The target was an anti-anti-sigma factor from Glycomyces, or possibly one domain of it, and the binder was a 63-residue helical miniprotein.

Target sequence: MTAEPAVDTWPLRIEECECHAGGIAIFGEIDLNGHAQWEHALRLSIGITRETHVHLAGLRFIDVRGVAMLVNIADELSGGKRVVVHDAPPGLHRVMEVLWSDSGAAIEIEGRQ

Starting binder: MTKEEFKKALKKLADPKSEYSKIIYERLKKIFSDEVIREMFRDLNQIIINKDEEKFKEILKLL

Co-folded model of the target and the binder:
Amino acid sequence: MTAEPAVDTWPLRIEECECHAGGIAIFGEIDLNGHAQWEHALRLSIGITRETHVHLAGLRFIDVRGVAMLVNIADELSGGKRVVVHDAPPGLHRVMEVLWSDSGAAIEIEGRQ
Amino acid sequence: MTKEEFKKALKKLADPKSEYSKIIYERLKKIFSDEVIREMFRDLNQIIINKDEEKFKEILKLL
């Protein structure tokens, strides 16, 4: 095991995905403790690639503000850029349906199998 | 409160960039610990999903 001991306050891990250049894979939970890390990773990815691929298979929870951050960043995109979310947890789908069903943001949400 | 008013209010509260959300967050920090605030925002997910207008109004009294 090569990782340094985690501080007990690190419930969120973000890694580059192997499948798409600049894509990210999210593990753990996104809430107030993780919002800055989440936003930073998203903004780095959108600066690198036309399609930002976000893999959420390892995500256990995202709060509504985390969802809002995702929507806001996708809404800022232009020039054919978009966000593709893979394996979105049911909670994200439901929050999106209630609050952002009429959104024009350049985001595609794909659910878990 | 209408369905659309409820939805709009929740979107404004959820959006960290909105003026309303920023004001509410600053008020919460004066009263509650970061951990309590974190849990309050996590709890909003179920209020949204369940469209629990009564619980939302209770939260607004604190905000």

The site on the target combined a hydrophobic patch (V64, V95, V98 and L99) with loops carrying acidic E29, D31 and D63 alongside nonpolar L32 and F61. The binder lay against it mainly through its first and third helices. All structures and binding outcomes described here came from computation, and none was measured.

## Mutant 1: K11R/D15N/I48V

The predicted affinity of K11R/D15N/I48V about equalled that of the starting design, which remained the running best. In helix 1, R11 kept the lysine's contacts with the target's L99 and W100 and added a salt bridge to D102. In the following loop, N15 hydrogen-bonded to the target's N72 as the aspartate had. In helix 3, V48 reached the same hydrophobic patch as the isoleucine. These conservative substitutions largely reproduced the original interface.

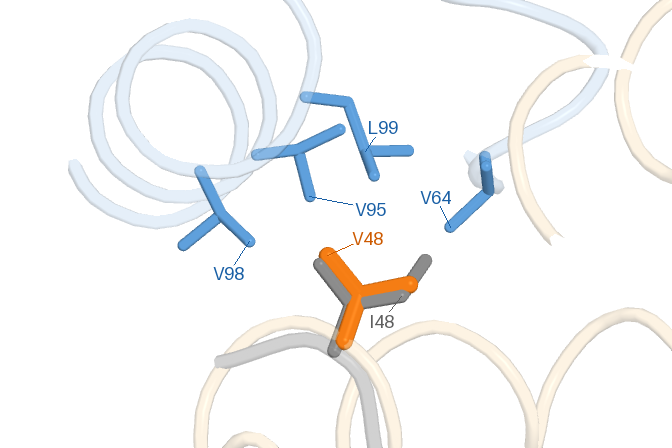
I48V against the target's V64, V95, V98 and L99, with the old side chain gray, the new one orange and target residues blue. Dashes in these pictures mark polar contacts in a single prediction; the text goes by what most predictions agree on, which may be fewer bonds.

## Mutant 2: F41Y

For the F41Y mutant, modelled binding persisted essentially unchanged, and the substitution was not kept. Either ring, in helix 3, lay against the target's R65, and the added hydroxyl found no partner on the target.

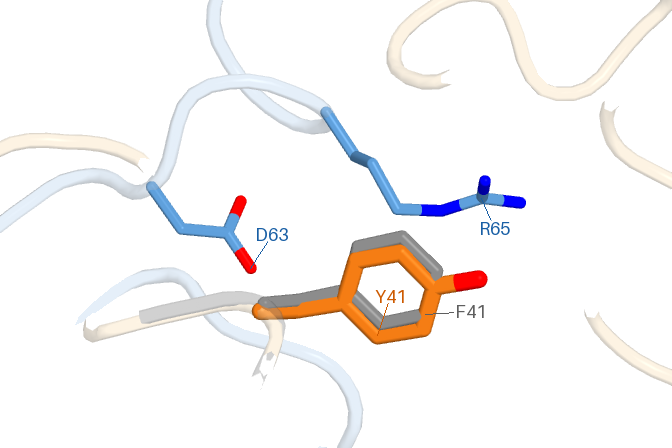
F41Y beside the target's D63 and R65.

## Mutant 3: L13D

Target engagement with L13D was predicted to be comparable to the running best, which stayed in place. The aspartate, in helix 1, kept the backbone hydrogen bond to the target's R65 and added a salt bridge to it. The binder's L10 gained packing, but its K11 lost hold of the target's L99 and its A14 left V64, so gains and losses may have cancelled.

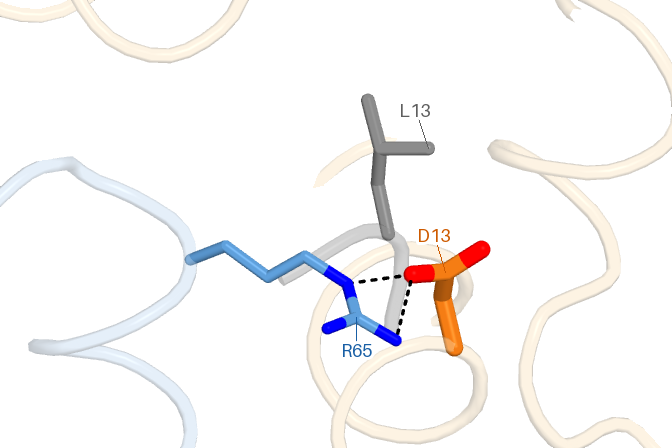
L13D beside the target's R65, with the old binder laid onto the new pose.

## Mutant 4: K11E/L44P/N45I

After K11E/L44P/N45I, the computed affinity was far lower, and no reliable complex emerged. In helix 3, L44 had rested on the target's V64, and N45 had hydrogen-bonded to the backbone of I62 and V64. An isoleucine side chain cannot make such bonds, proline disrupts helices, and K11E reversed a charge, so the blame could not be assigned.

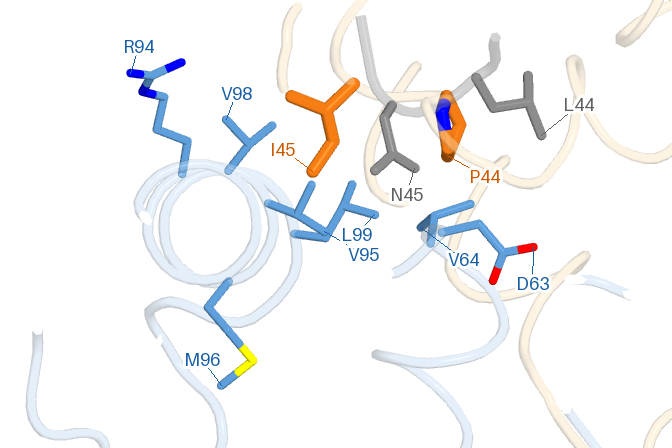
N45I and L44P near the target's D63, V64 and V95, with the mutant laid onto the earlier design's pose.

## Mutant 5: L13M/R38Q/R42M

L13M/R38Q/R42M was predicted to impair binding severely, and the binder could not be placed with confidence. Both arginines had projected from helix 3 toward the target's acidic loop, R38 pairing with D31 and R42 with E29 and D31. Losing both charges was a plausible cause, though L13M came along with them.

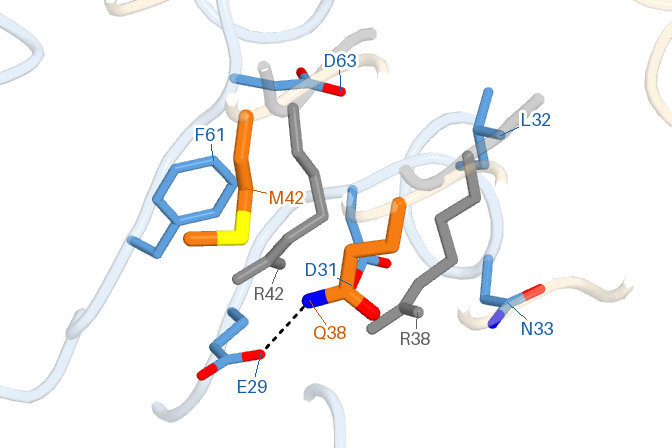
R38Q and R42M near the target's E29, D31, L32 and F61.

## Mutant 6: L13F/R42Y/I49R

L13F/R42Y/I49R was likely a major setback for predicted binding, again without a dependable pose. Tyrosine could not replace the salt bridges of the binder's R42. The mutant also enlarged position 13 and put a positive charge where I49 had packed against the target's R94 and V95, inviting repulsion from R94. Any of these could have contributed.

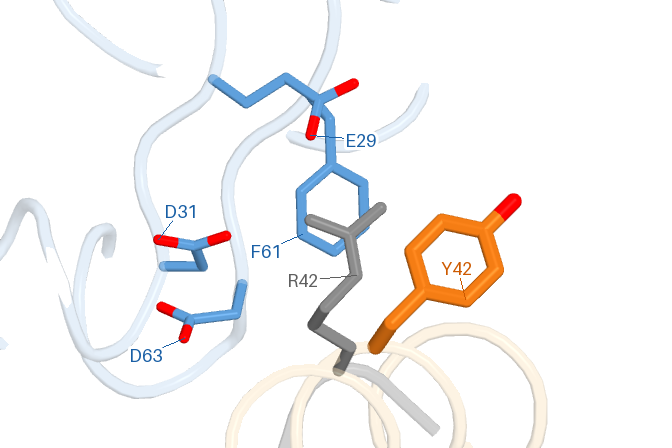
R42Y near the target's E29, D31, F61 and D63.

## Mutant 7: L44E

The modelled affinity of L44E trailed far behind the running best. The glutamate still touched the target's V64, and the binder even gained a salt bridge from R38 to the target's E29 and packing from F41 to L32. The contacts alone did not explain the loss. My inference is that stripping water from a carboxylate to set it against valine was costly.

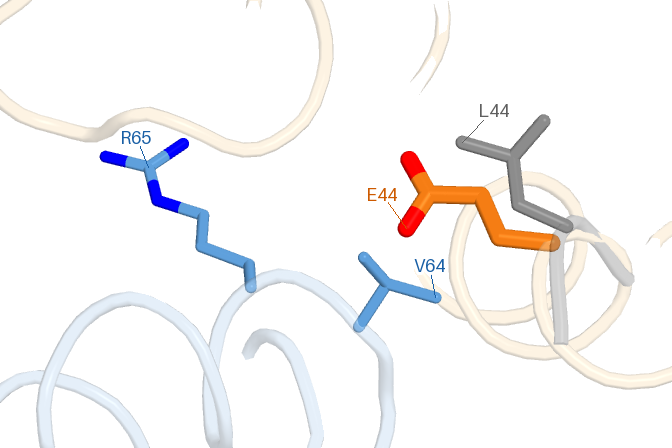
L44E beside the target's V64 and R65.

## Mutant 8: K11G/Y25F/I37V

For K11G/Y25F/I37V, predicted binding deteriorated. Glycine gave up the lysine's hydrogen bond to the target's L99 backbone and most of its packing. In helix 2, F25 still lay on the target's L32, but V37 in helix 3 only grazed that leucine. Thinner packing at two places, perhaps with glycine loosening helix 1, could account for the result.

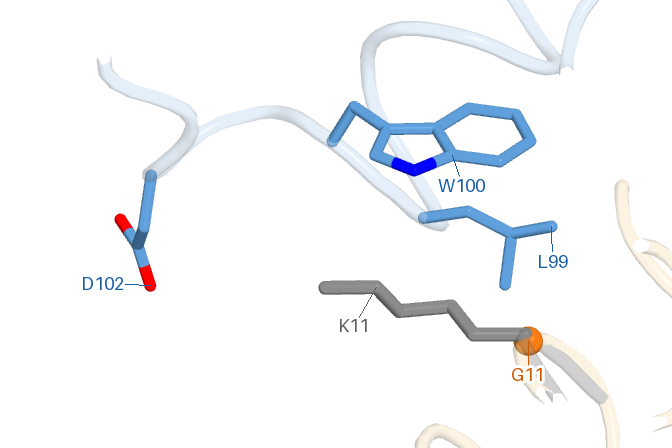
K11G near the target's L99, W100 and D102.

## Mutant 9: L13I/R42P/I49R

Computed engagement was greatly reduced with L13I/R42P/I49R, and the model settled on no credible arrangement. Proline removed the binder's salt bridges at position 42 and probably distorted helix 3. As in mutant 6, positions 13 and 49 changed too, so their effects stayed entangled.

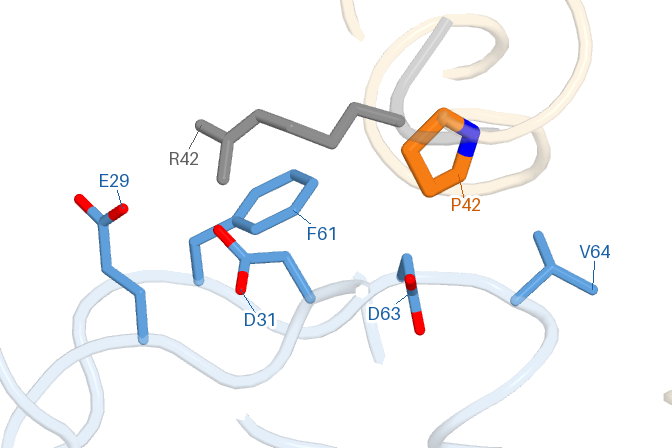
R42P near the target's E29, D31, F61 and D63.

## Mutant 10: R38P

After R38P, the expected affinity was far lower, and the binder's placement became uncertain. The arginine had packed on the target's D31 and L32 and formed a salt bridge with D31. Proline offers neither that reach nor that charge, and lacks the backbone NH a helix needs, so the damage could have been to contacts, fold or both.

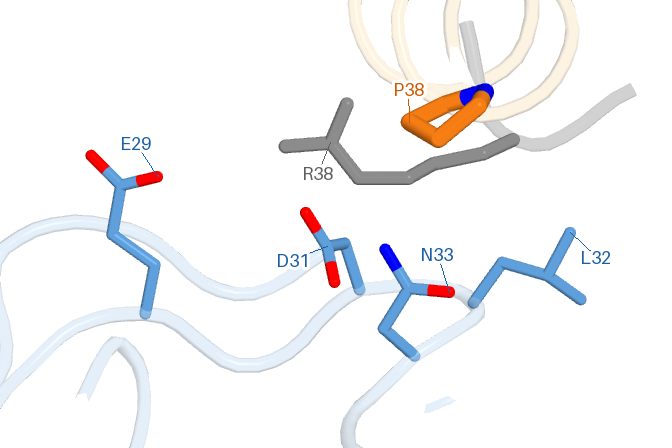
R38P near the target's E29, D31, L32 and N33.

## Mutant 11: N45D

N45D was predicted to weaken binding greatly. The aspartate kept the hydrogen bond to the target's V64 backbone but lost the one to I62, along with packing on F61. Asparagine both donates and accepts hydrogen bonds, whereas aspartate only accepts, and the new charge sat against the target's D63. The site therefore appeared to need the amide's chemistry as well as its shape.

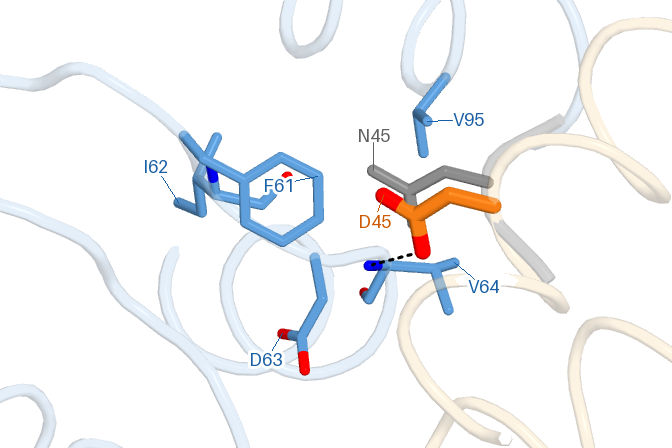
N45D among the target's F61, I62, D63 and V64.

## Mutant 12: K17Q

K17Q was likely a wash for predicted affinity and was not adopted. The loop lysine had sat near the target's R43, a like charge. Glutamine removed that proximity but only brushed the target's N72, while the binder's K11 slipped off W100. Any repulsion relieved was presumably small.

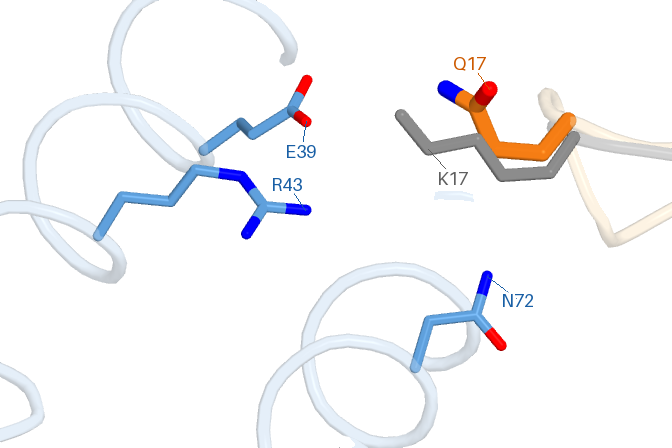
K17Q near the target's E39, R43 and N72.

## Mutant 13: A14L

The computed affinity of A14L fell far short of the running best. The helix 1 alanine had packed on the target's V64. Leucine touched both V64 and R65, but the binder's L13 lost its backbone hydrogen bond to R65. I suspect the larger side chain crowded a spot where the helix approached the target closely.

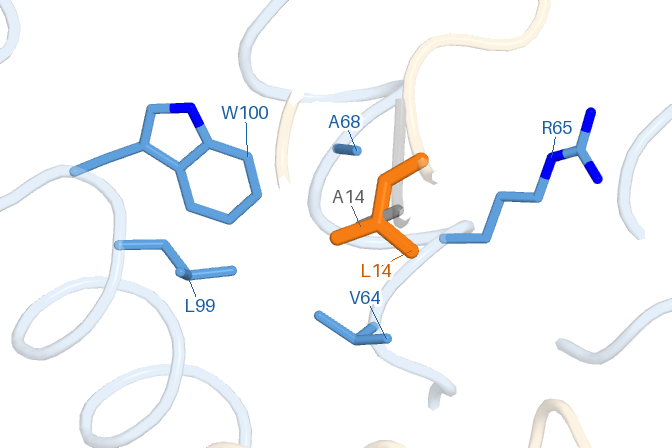
A14L among the target's V64, R65, A68 and L99.

## Mutant 14: L10M/R38T/R42Y

For L10M/R38T/R42Y, modelled binding deteriorated sharply. In helix 1, M10 lay on the target's L99 just as leucine had. T38 still touched the target's D31 but no longer reached L32, and Y42 kept only the packing on F61. The salt bridges to the target's E29 and D31 were gone, the likeliest explanation, although the substitutions were not separated here.

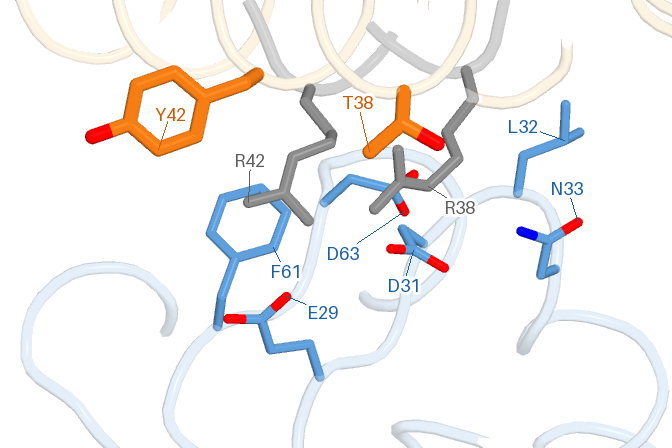
R38T and R42Y near the target's E29, D31, L32 and F61.

## Mutant 15: D34H

Predicted engagement improved with D34H, which became the running best. The aspartate, early in helix 3, had scarcely reached the target's L32. Histidine packed against that leucine and hydrogen-bonded to the target's N33. A ring with polar nitrogens seemed well suited to these neighbours, and removing a negative charge near an acidic loop may also have helped.

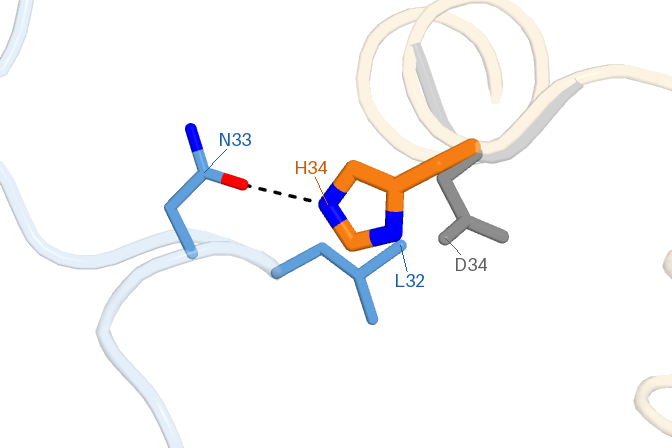
D34H beside the target's L32 and N33.

## Mutant 16: R42Y

After R42Y, made on the D34H background, the predicted affinity was far lower. Tyrosine stayed on the target's F61 but lost the salt bridges to E29 and D31, and the binder's L13 and F41 lost their contacts with the target's R65. This substitution alone was thus enough for a large loss. Together with the methionine and proline mutants, it suggested that position 42 needed its positive charge.

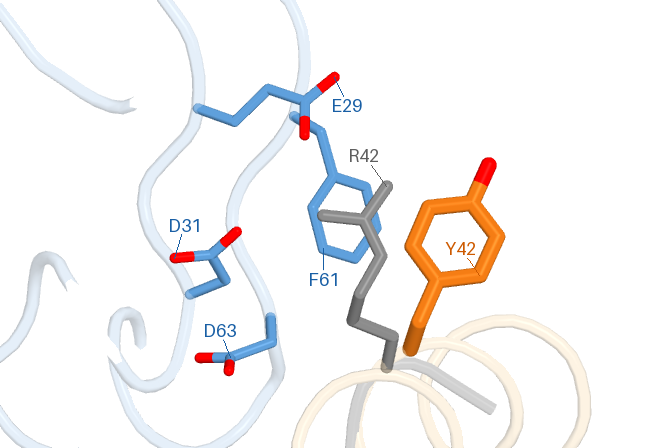
R42Y alone, near the target's E29, D31, F61 and D63.

## Mutant 17: Y25F/F41Y/K51E

Y25F/F41Y/K51E was predicted to improve binding, and all three substitutions joined D34H in the running best. F25 and Y41 kept their packing on the target's L32 and R65, respectively. In the loop after helix 3, K51 had hardly touched the target's V98, whereas E51 packed on it and formed a salt bridge with R94. The binder's I49 traded packing on V95 for a backbone hydrogen bond to R94, and its L13 lost the bond to R65, which was evidently dispensable. The charge reversal is an attractive explanation, since F41Y had been neutral earlier, but K51E was never tested alone.

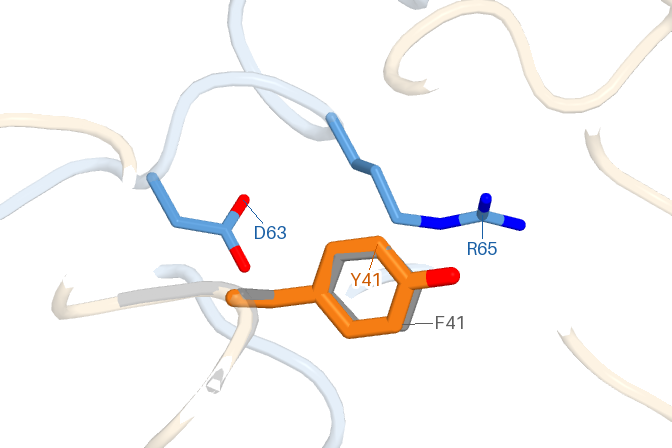
F41Y in the triple mutant, beside the target's D63 and R65.

## Mutant 18: K17Q/H34F/L44E

K17Q/H34F/L44E was likely a severe setback for computed affinity, and it yielded no trustworthy complex. In the running best, the binder's K17 now packed on the target's N72 and paired with E76, so glutamine had a salt bridge to lose. Phenylalanine could not make the histidine's hydrogen bond to the target's N33. L44E had already been very damaging alone and may have sufficed here.

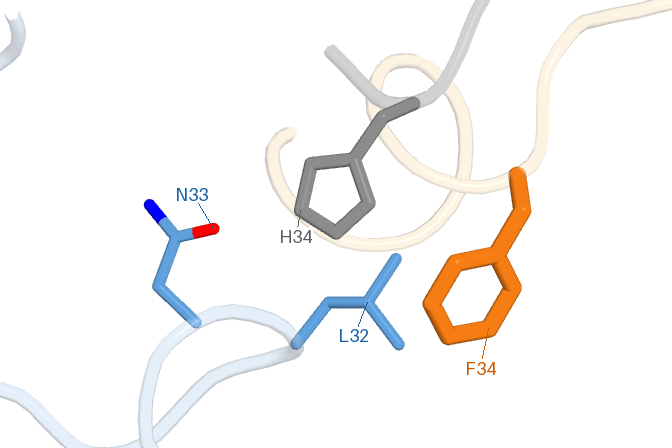
H34F beside the target's L32 and N33, with the mutant laid onto the earlier design's pose.

## Mutant 19: R38E

The predicted affinity of R38E trailed the running best by a wide margin. Glutamate still packed on the target's D31 and L32 and gained hydrogen bonds to the backbone of L32 and N33. However, the salt bridge gave way to a negative charge near the target's D31 and D63, and the binder's R42 lost its packing on D31. Repulsion probably outweighed the new bonds, consistent with the poor showing of every mutant lacking R38.

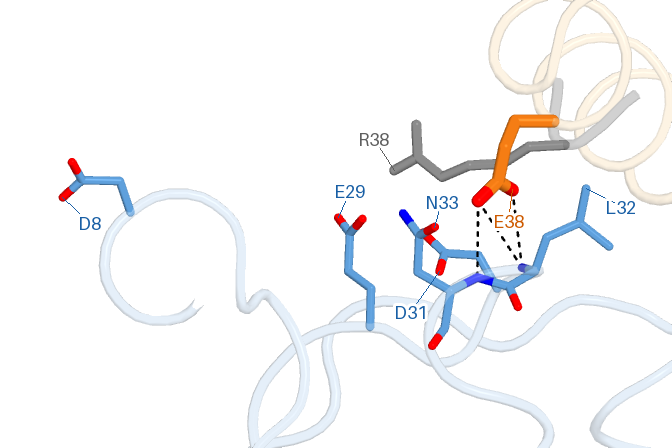
R38E near the target's D8, E29, D31, L32 and N33.

## The final design

The best design overall was mutant 17, carrying Y25F/D34H/F41Y/K51E. It was predicted to bind far better than the starting design, with a confidently modelled interface.

Final binder: MTKEEFKKALKKLADPKSEYSKIIFERLKKIFSHEVIREMYRDLNQIIINEDEEKFKEILKLL

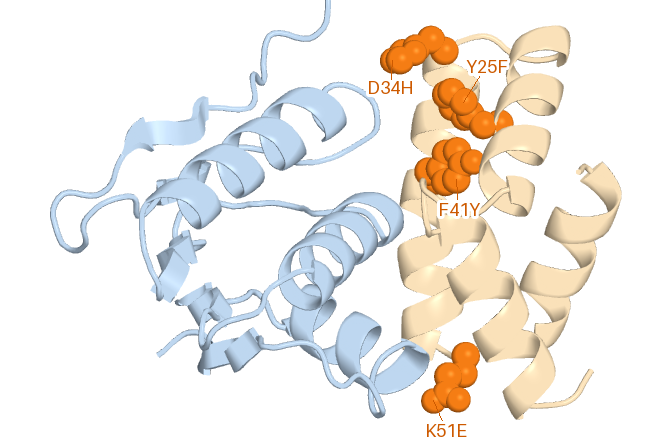
The final complex, with the target pale blue, the binder pale orange and side chains that differ from the start as orange spheres.

## What the target wants

The predictions favored a binder whose third helix carried most of the interface. They called for arginines at binder positions 38 and 42, facing the target's E29 and D31, and asparagine at 45 to hydrogen-bond with the backbone of I62 and V64. Against the target's hydrophobic patch, they favored leucine at 44, an aliphatic residue at 48 and a small side chain at 14, with the binder's L10 and a long basic residue at 11 covering L99.

Gains came at the edges. Histidine at binder position 34 engaged the target's L32 and N33, and glutamate at 51 complemented R94, though that benefit was seen only in combination. Either phenylalanine or tyrosine served at 41, and apparently at 25.

The predictions argued against acidic residues at binder positions 38, 44 and 45, loss of either arginine, extra bulk at 14 and proline within helix 3. An added contact was no guarantee of progress, because several mutants gained one and were still predicted to bind no better, or much worse.